The target is an Hpt domain-containing protein from Celeribacter sp., and the sequence used here may be just one domain of it: MINISSLKTLENEIGYEDFMEVATLFLSEMDEALEKLPQIKDAPAMGDTLHFLKGASLNLGLTEFSELCISGEHHAKLGQIDAIDSAKIAEVYTASRHCLTDYLSGIGNTD

The site is a helical surface where the target's nonpolar Ile14, Val22, Leu25, Phe26 and Phe52 lie among the acidic Glu13, Asp18, Glu21 and Glu29. Target Gly55, Ala56 and Asn59 extend it.

The binder is a 67-residue miniprotein that meets this surface with helices 1 and 3, and it starts as: QREILRELIRLGRRLLRLVEGTPVEAVAREAIEEAERRVDTIDDLGPEIRNLMEYIFAILEEIRRQN

The predicted pose of the binder on its target:
């Protein structure tokens, strides 16, 4: 679901504070994009949105979700909006987001 | 949204130190500086936030390539 090794590597490279800020800001913007995704009927707009979701999700180790974004962006570039299963994309995002937020809450508890 | 853009600008500046001397640094630094010059005056913040995040994606990718 998520790549924890990739997340630990990123945290080590940029530090805890910056890592948490990346995760928080990226999740906030991804939430907004996912909310609008079912309403996008324009292939270029869908492609741009999935491209953004791909970039954000790859940086947060959301490997399974990013694969759906990659496939969806490819279909959008070919004008094949009907091939893009936005409900499945949202379902996998919700599961991946939950995994990530659980992970993030664990690293914040250093008492 | 305006505070989100400010946070991304500050984050981007900190991350740039990790990619000094790369082509990514030059391009991303210009984009971050332009965003900072305009942050208080931009009316349509959504596209600006996504644009800056794309540059931050590129910085993070370069950091990972360097290990």
């Amino acid at each position: 679901m998520i790549n924890i090794s990739s997340l630990k590597t990123l945290e080590n490279e940029i530090g805890y504070e910056d890592f948490m800020e990346v995760a928080t800001l990226f999740l906030s913007e991804m939430d907004e994009a996912l909310e609008k995704l079912p309403q996008i009927k324009d292939a270029p707009a869908m492609g741009d949105t999935l491209h953004f979701l791909k970039g954000a999700s790859l940086n947060l180790g959301l490997t399974e979700f990013s694969e759906l974004c990659i496939s969806g962006e490819h279909h959008a570039k070919l004008g094949q909006i009907d091939a893009i299963d936005s409900a499945k994309i949202a379902e996998v995002y919700t599961a991946s987001r939950h995994c990530l937020t659980d992970y993030l809450s664990g690293i914040g508890n250093t008492d | 949204q305006r505070e989100i853009l400010r946070e991304l600008i500050r984050l981007g500046r900190r991350l740039l130190r990790l990619v000094e001397g790369t082509p990514v640094e030059a391009v991303a630094r210009e984009a971050i500086e332009e965003a900072e010059r305009r942050v208080d005056t931009i009316d349509d913040l959504g596209p600006e936030i996504r644009n800056l995040m794309e540059y931050i994606f590129a910085i993070l990718e370069e950091i990972r390539r360097q290990n």

All structures and binding effects described here are computed, and none is measured. Each step makes substitutions in the parent sequence, meaning the best binder so far, and is compared with it.

## Step 1: Glu7→Lys and Leu11→Phe

In binder helix 1, Glu7 rests on target Leu25 near the like-charged Glu21, while Leu11 touches target Asp18 and Val22. Predicted affinity falls sharply with these substitutions. Lys7 hardly reaches the target, Phe11 adds target Ile14, and binder Ile56 loses target Phe26. The larger ring may disturb how the helices sit.

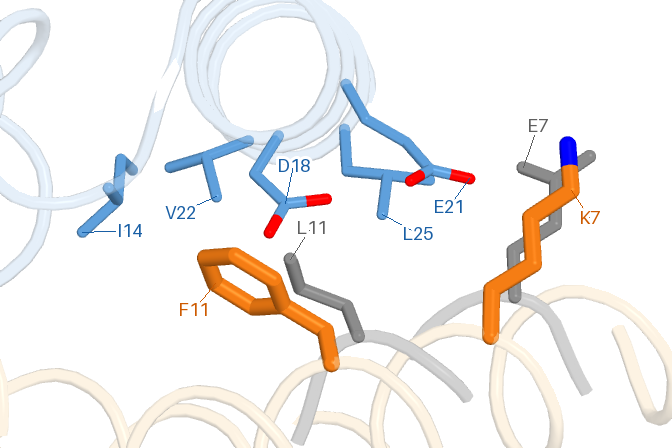
Leu11→Phe and Glu7→Lys, with old side chains gray, new ones orange, and target Ile14, Asp18, Glu21, Val22 and Leu25 blue. Each close-up shows one of several predicted models, with close polar atoms joined by dashes; the text follows the consensus of the predictions, so the two can differ.

## Step 2: Ile42→Glu and Phe57→Met

Binder Ile42 is a loop residue with no lasting target contact; Phe57, in helix 3, covers target Phe26, Phe52, Gly55 and Ala56. Predicted binding is essentially unchanged, and the parent sequence stays. Met57 keeps those partners and adds Asn59, while binder Leu60 loses target Phe26 and Asn59. A flexible nonpolar chain seems able to replace the ring.

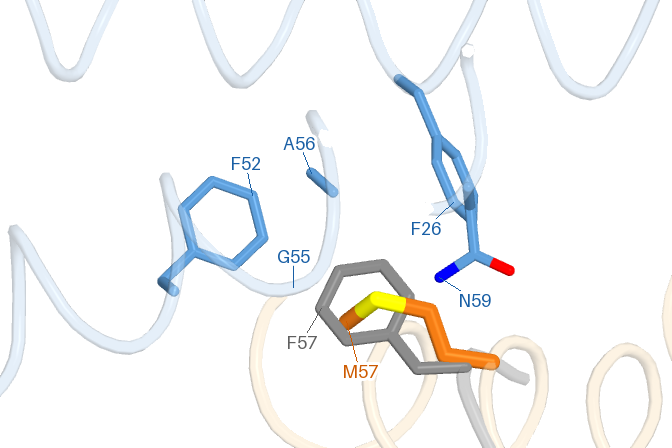
Phe57→Met beside target Phe26, Phe52, Gly55, Ala56 and Asn59.

## Step 3: Arg50→His and Phe57→Tyr

Binder Arg50, in helix 3, lies against target Phe52, which is also part of the patch under binder Phe57. The pair is predicted to diminish binding. His50 retains Phe52, whereas Tyr57 trades it for target Asn59 and a hydrogen bond to the Ala56 backbone. That bond may not repay burying a hydroxyl, or histidine may replace arginine poorly.

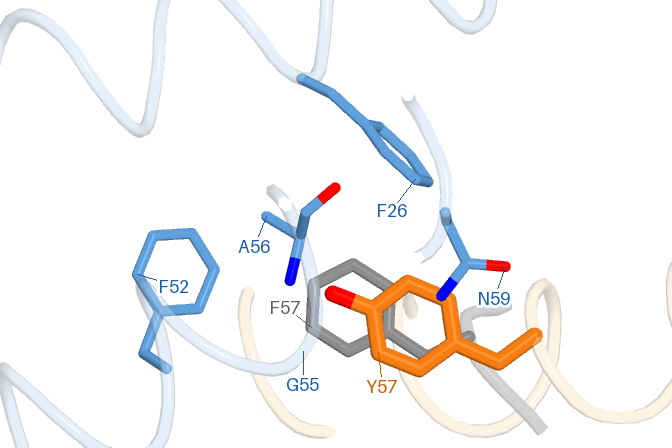
Phe57→Tyr with target Phe26, Phe52, Ala56 and Asn59.

## Step 4: Leu15→Phe and Leu60→Val

Binder Leu15 in helix 1 touches target Ile14, and Leu60 in helix 3 touches target Phe26 and Asn59. Predicted binding is reduced. Phe15 spreads onto target Asp18 and Val22, and Val60 exchanges Phe26 for target Leu10. Binder Arg10 gains salt bridges, but Leu11 loses target Val22 and Arg14 loses target Glu21, suggesting that the ring displaces its neighbors.

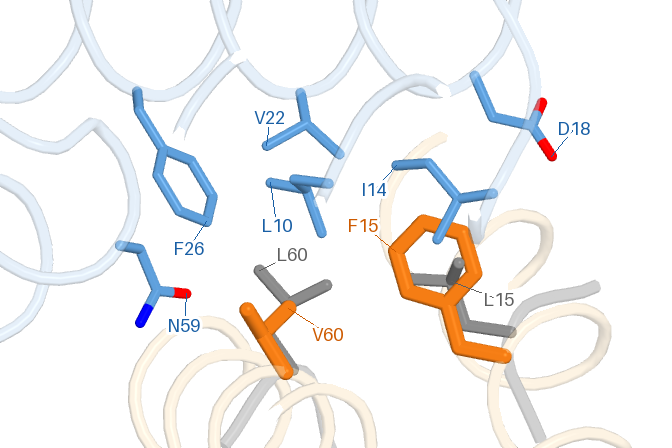
Leu60→Val and Leu15→Phe among target Leu10, Ile14, Val22, Phe26 and Asn59.

## Step 5: Glu7→Met and Leu8→Phe

Both old binder residues lean on target Leu25, with Glu7 close to the acidic Glu21. Predicted affinity rises, and both substitutions enter the parent sequence. Met7 keeps Leu25 without the charge conflict, while Phe8 reaches beyond it to target Phe26 and Glu29. Less repulsion, broader packing or both could account for the gain.

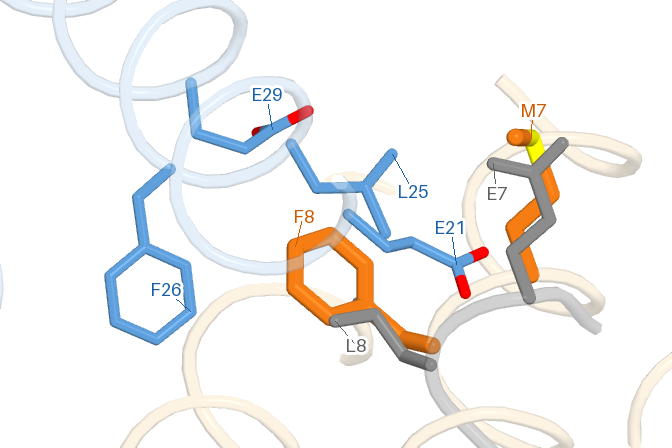
Leu8→Phe and Glu7→Met against target Glu21, Leu25, Phe26 and Glu29.

## Step 6: Arg50→Leu and Glu54→Val

In binder helix 3, Arg50 contacts target Phe52, and Glu54 only grazes target His51 and Phe52. By the model, this variant is less likely to bind. Leu50 still meets Phe52, but Val54 finds no stable partner. These positions may be exposed enough to prefer long polar side chains.

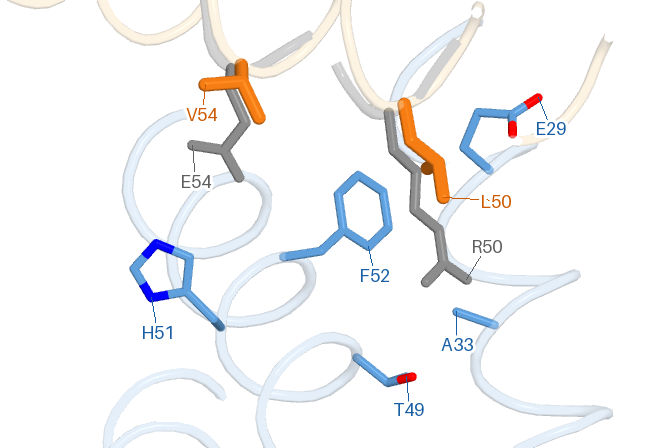
Arg50→Leu and Glu54→Val near target Thr49, His51 and Phe52.

## Step 7: Arg14→Tyr and Met53→Tyr

Binder Arg14 in helix 1 forms salt bridges with target Asp18 and Glu21; Met53 in helix 3 nestles among target Phe26, Glu29 and Phe52. Predicted binding is greatly reduced. The binder cannot be placed reliably, so its new contacts are unknown. Lost charge pairing and crowding by a rigid ring at 53 are both plausible causes.

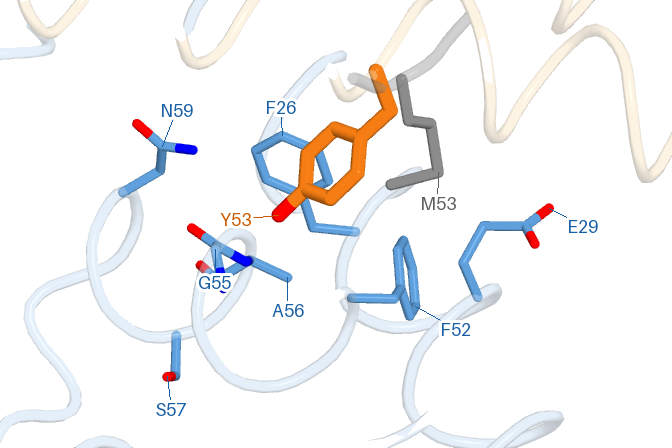
Met53→Tyr with target Phe26, Glu29 and Phe52.

## Step 8: Leu18→Tyr and Arg50→Met

Binder Leu18, in helix 1, sits on target Ile14, and Arg50 on target Phe52. Predicted affinity falls. Both contacts survive, and Tyr18 adds a hydrogen bond to the Ile14 backbone, so the contacts offer little explanation. As in steps 3 and 6, removing Arg50 may cost useful positive charge near an acidic surface.

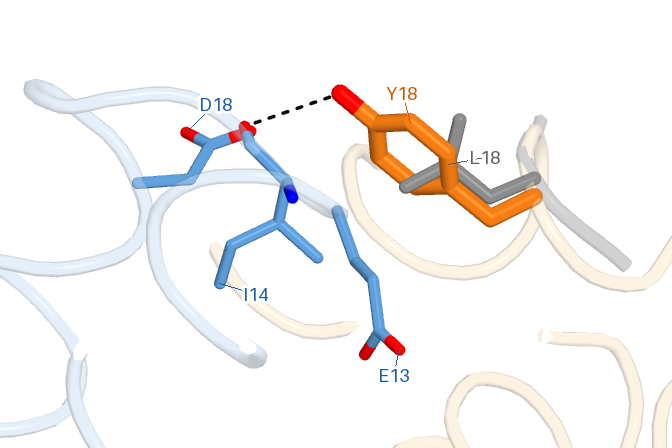
Leu18→Tyr beside target Glu13, Ile14 and Asp18.

## Step 9: Met7→Arg and Phe57→Met

Binder Met7 touches target Leu25, and Phe57 covers target Phe26, Phe52, Gly55 and Ala56. Together the substitutions are predicted to boost binding, and both join the parent sequence. Arg7 keeps Leu25 and takes over the salt bridge to target Glu21 from binder Arg14. Met57 meets target Phe26, Gly55 and Asn59, and binder Ile4 now reaches Leu25. Since Met57 was part of a neutral pair in step 2, Arg7 is the likelier contributor, though it is not tested alone.

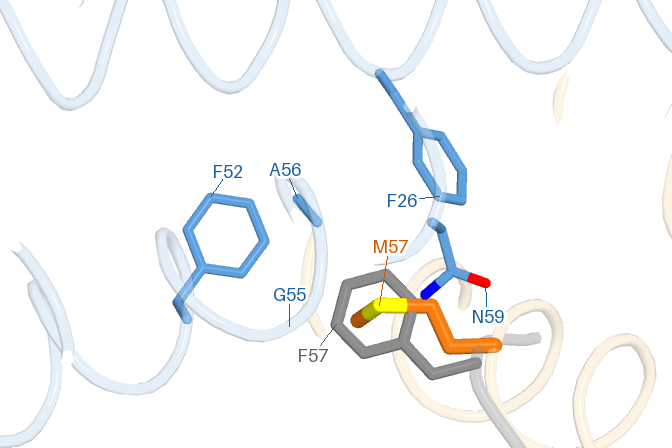
Phe57→Met over target Phe26, Phe52, Gly55, Ala56 and Asn59.

## Step 10: Arg7→Leu and Phe8→Leu

Binder Arg7 engages target Glu21 and Leu25, while Phe8 spans target Leu25, Phe26 and Glu29. With leucine at both positions, predicted binding is reduced. Each touches only Leu25, and binder Ile4 slips off it. Binder Arg14 recovers its bridge to Glu21, apparently too little to offset the losses.

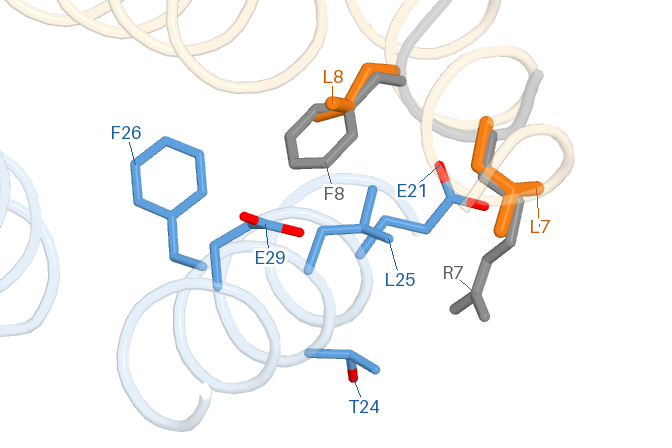
Arg7→Leu and Phe8→Leu facing target Glu21, Leu25, Phe26 and Glu29.

## Step 11: Arg7→Glu and Thr22→Ser

Binder Arg7 pairs with target Glu21, whereas the loop residue Thr22 has no regular partner on the target. The model rates this variant less likely to bind. Glu7 still touches target Leu25 but puts a negative charge beside Glu21. With Ser22 also off the interface, charge reversal is the probable cause.

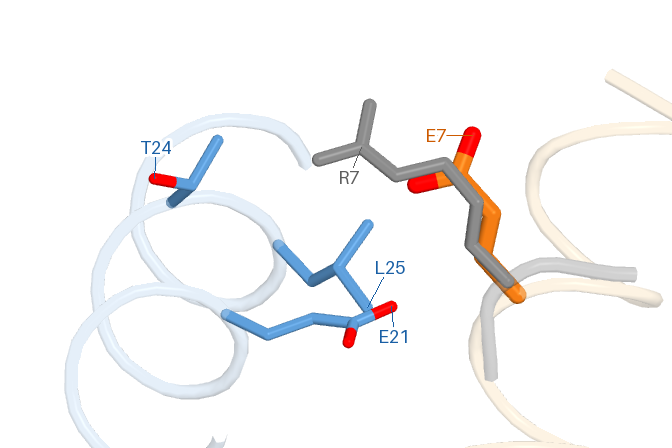
Arg7→Glu next to target Glu21, Thr24 and Leu25.

## Step 12: Ile4→Thr and Leu18→Lys

Toward opposite ends of binder helix 1, Ile4 contacts target Leu25 and Leu18 contacts target Ile14. Predicted affinity holds about level, and neither substitution is kept. Thr4 only brushes the target, while Lys18 still lies on Ile14, presumably through its hydrocarbon stem. Both positions appear tolerant of polar residues.

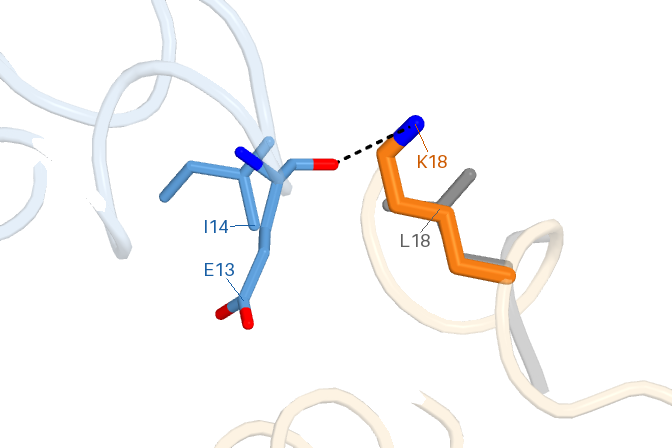
Leu18→Lys alongside target Glu13 and Ile14.

## Step 13: Ile4→Arg and Phe8→Leu

Binder Ile4 and Phe8 share target Leu25, and the ring also reaches target Phe26 and Glu29. Predicted binding is about the same, so the parent sequence stands. Arg4 forms salt bridges with target Glu29 and Glu32, while Leu8 retains only Leu25. The new charge pairs may compensate for the lost aromatic packing.

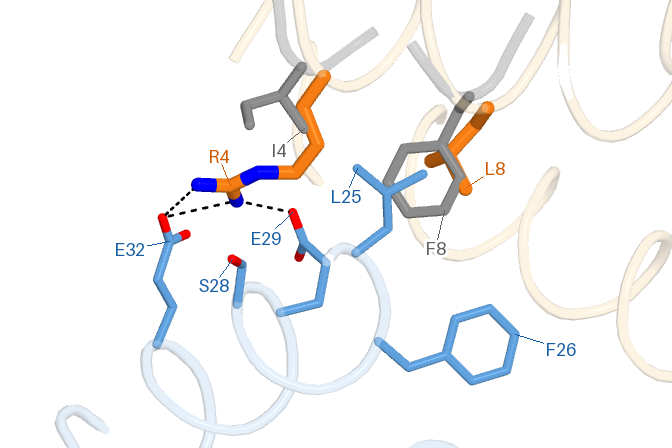
Ile4→Arg and Phe8→Leu with target Leu25, Phe26, Glu29 and Glu32.

## Step 14: Leu15→Gln and Met57→Leu

Binder Leu15 rests on target Ile14 and Asp18, and Met57 on target Phe26, Gly55 and Asn59. Predicted affinity falls steeply. Gln15 keeps Ile14 and hydrogen-bonds to Asp18, and Leu57 adds target Ala56, so the contacts do not explain the drop. Burying a polar amide, or fitting a branched chain against Gly55, could be costly.

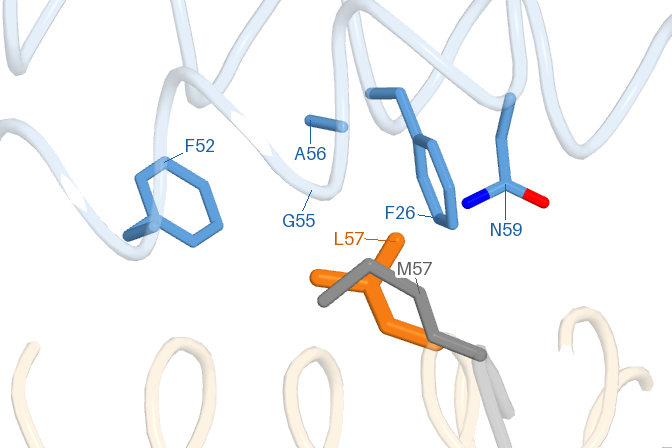
Met57→Leu against target Phe26, Gly55, Ala56 and Asn59.

## Step 15: Leu11→Phe and Arg14→Asn

Binder Leu11 sits among target Asp18, Glu21 and Val22, and Arg14 forms a salt bridge with Asp18. This variant is far less likely to bind, by the model. Phe11 keeps the same partners, but the short, neutral Asn14 scarcely reaches Asp18, which binder Leu15 also loses. The missing bridge probably matters, and step 1 casts suspicion on the ring too.

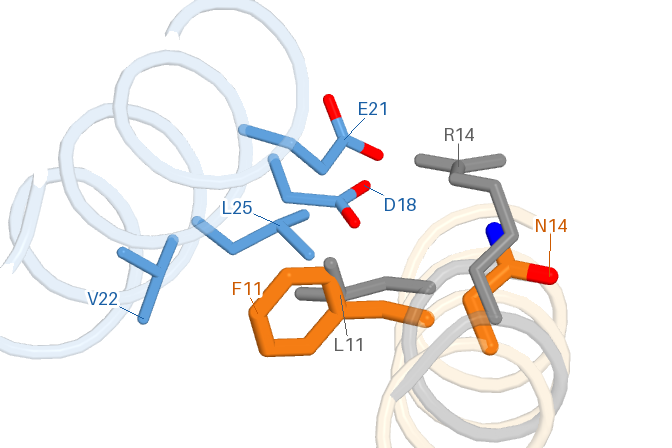
Leu11→Phe and Arg14→Asn near target Asp18, Glu21 and Val22.

## Step 16: Arg14→Leu and Leu15→Met

Binder Arg14 and Leu15 both contact target Asp18, and Leu15 also covers target Ile14. The substitutions are predicted to diminish binding severely. Leu14 cannot form the salt bridge, and Met15 merely skims target Val22. This stretch of helix 1 seems to lose its polar and nonpolar holds together.

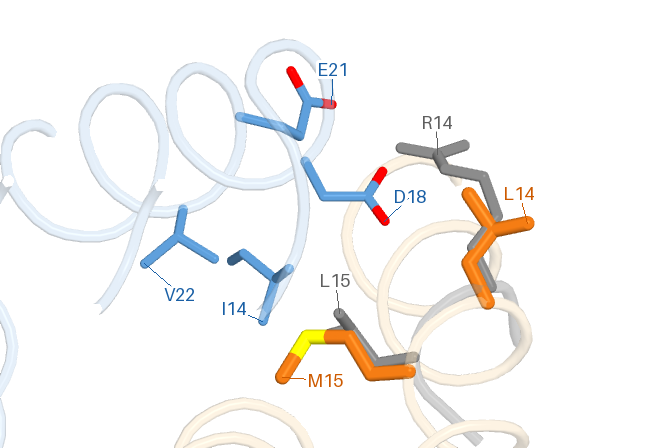
Leu15→Met and Arg14→Leu opposite target Ile14, Asp18, Glu21 and Val22.

## Step 17: Ile4→Leu and Asn67→Lys

Binder Ile4 touches target Leu25, and the terminal Asn67 has faint contact with target Glu13. Predicted binding is reduced. Leu4 only grazes Leu25 and its neighbors, and Lys67 forms no salt bridge with Glu13. Looser packing at 4 was tolerated in step 12, so the cause is unclear.

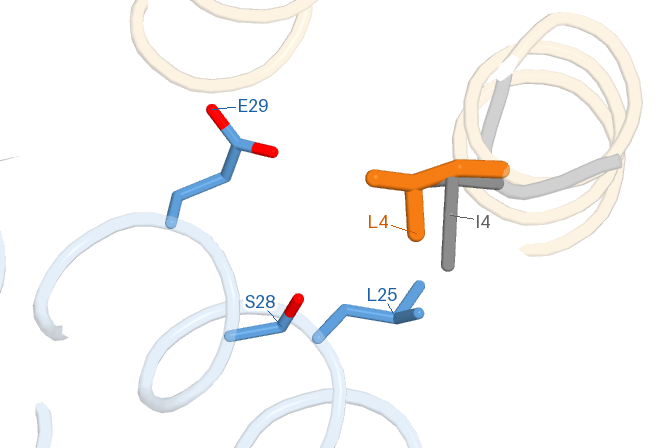
Ile4→Leu by target Leu25, Ser28 and Glu29.

## Step 18: Leu18→Glu and Arg64→Tyr

Binder Leu18 lies on target Ile14, and Arg64, in helix 3, hydrogen-bonds to target Asn59. Predicted binding shows no clear change, leaving the parent sequence in place. Glu18 gives up Ile14 and approaches the target's like-charged Glu13. Tyr64 settles against target Ser6, Leu10 and Asn59 and bonds to the Asn59 backbone, so a gain and a loss may cancel.

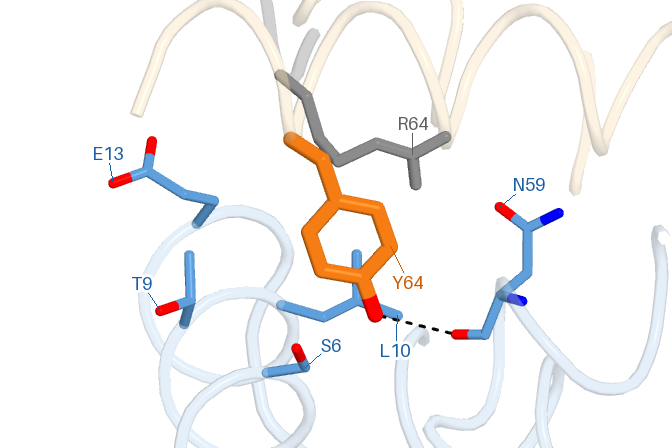
Arg64→Tyr with target Ser6, Leu10 and Asn59.

## The resulting design

The best design overall comes from step 9. It differs from the start by Glu7→Arg, Leu8→Phe and Phe57→Met, its predicted binding is greatly improved, and its interface is modelled with confidence.

Its sequence is: QREILRRFIRLGRRLLRLVEGTPVEAVAREAIEEAERRVDTIDDLGPEIRNLMEYIMAILEEIRRQN

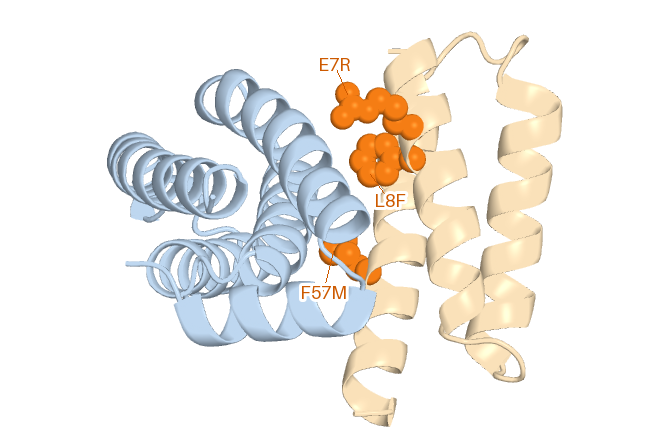
The whole final complex, with the target pale blue, the binder pale orange, and side chains that differ from the start as orange spheres.

## What the target wants

The predictions favor a helix 1 that combines positive charge with nonpolar packing. Binder Arg7 and Arg14 pair with target Glu21 and Asp18, Phe8 spans target Leu25, Phe26 and Glu29, and leucines at 11 and 15 cover target Val22 and Ile14. Leucine at 8 is tolerated alongside arginine at 4.

On helix 3, they favor binder Met53 between target Phe26 and Phe52, methionine or phenylalanine at 57 over target Gly55, and Arg50 beside Phe52. Binder positions 4, 18 and 64 allow some variety.

Because substitutions come in pairs, warnings about single positions are inferences. The predictions disfavor an acid at 7, phenylalanine at 11, and replacing Arg14, Leu15 or Arg50, with every variant lacking Arg14 faring far worse. An added hydrogen bond or a larger ring is no assurance of better predicted binding.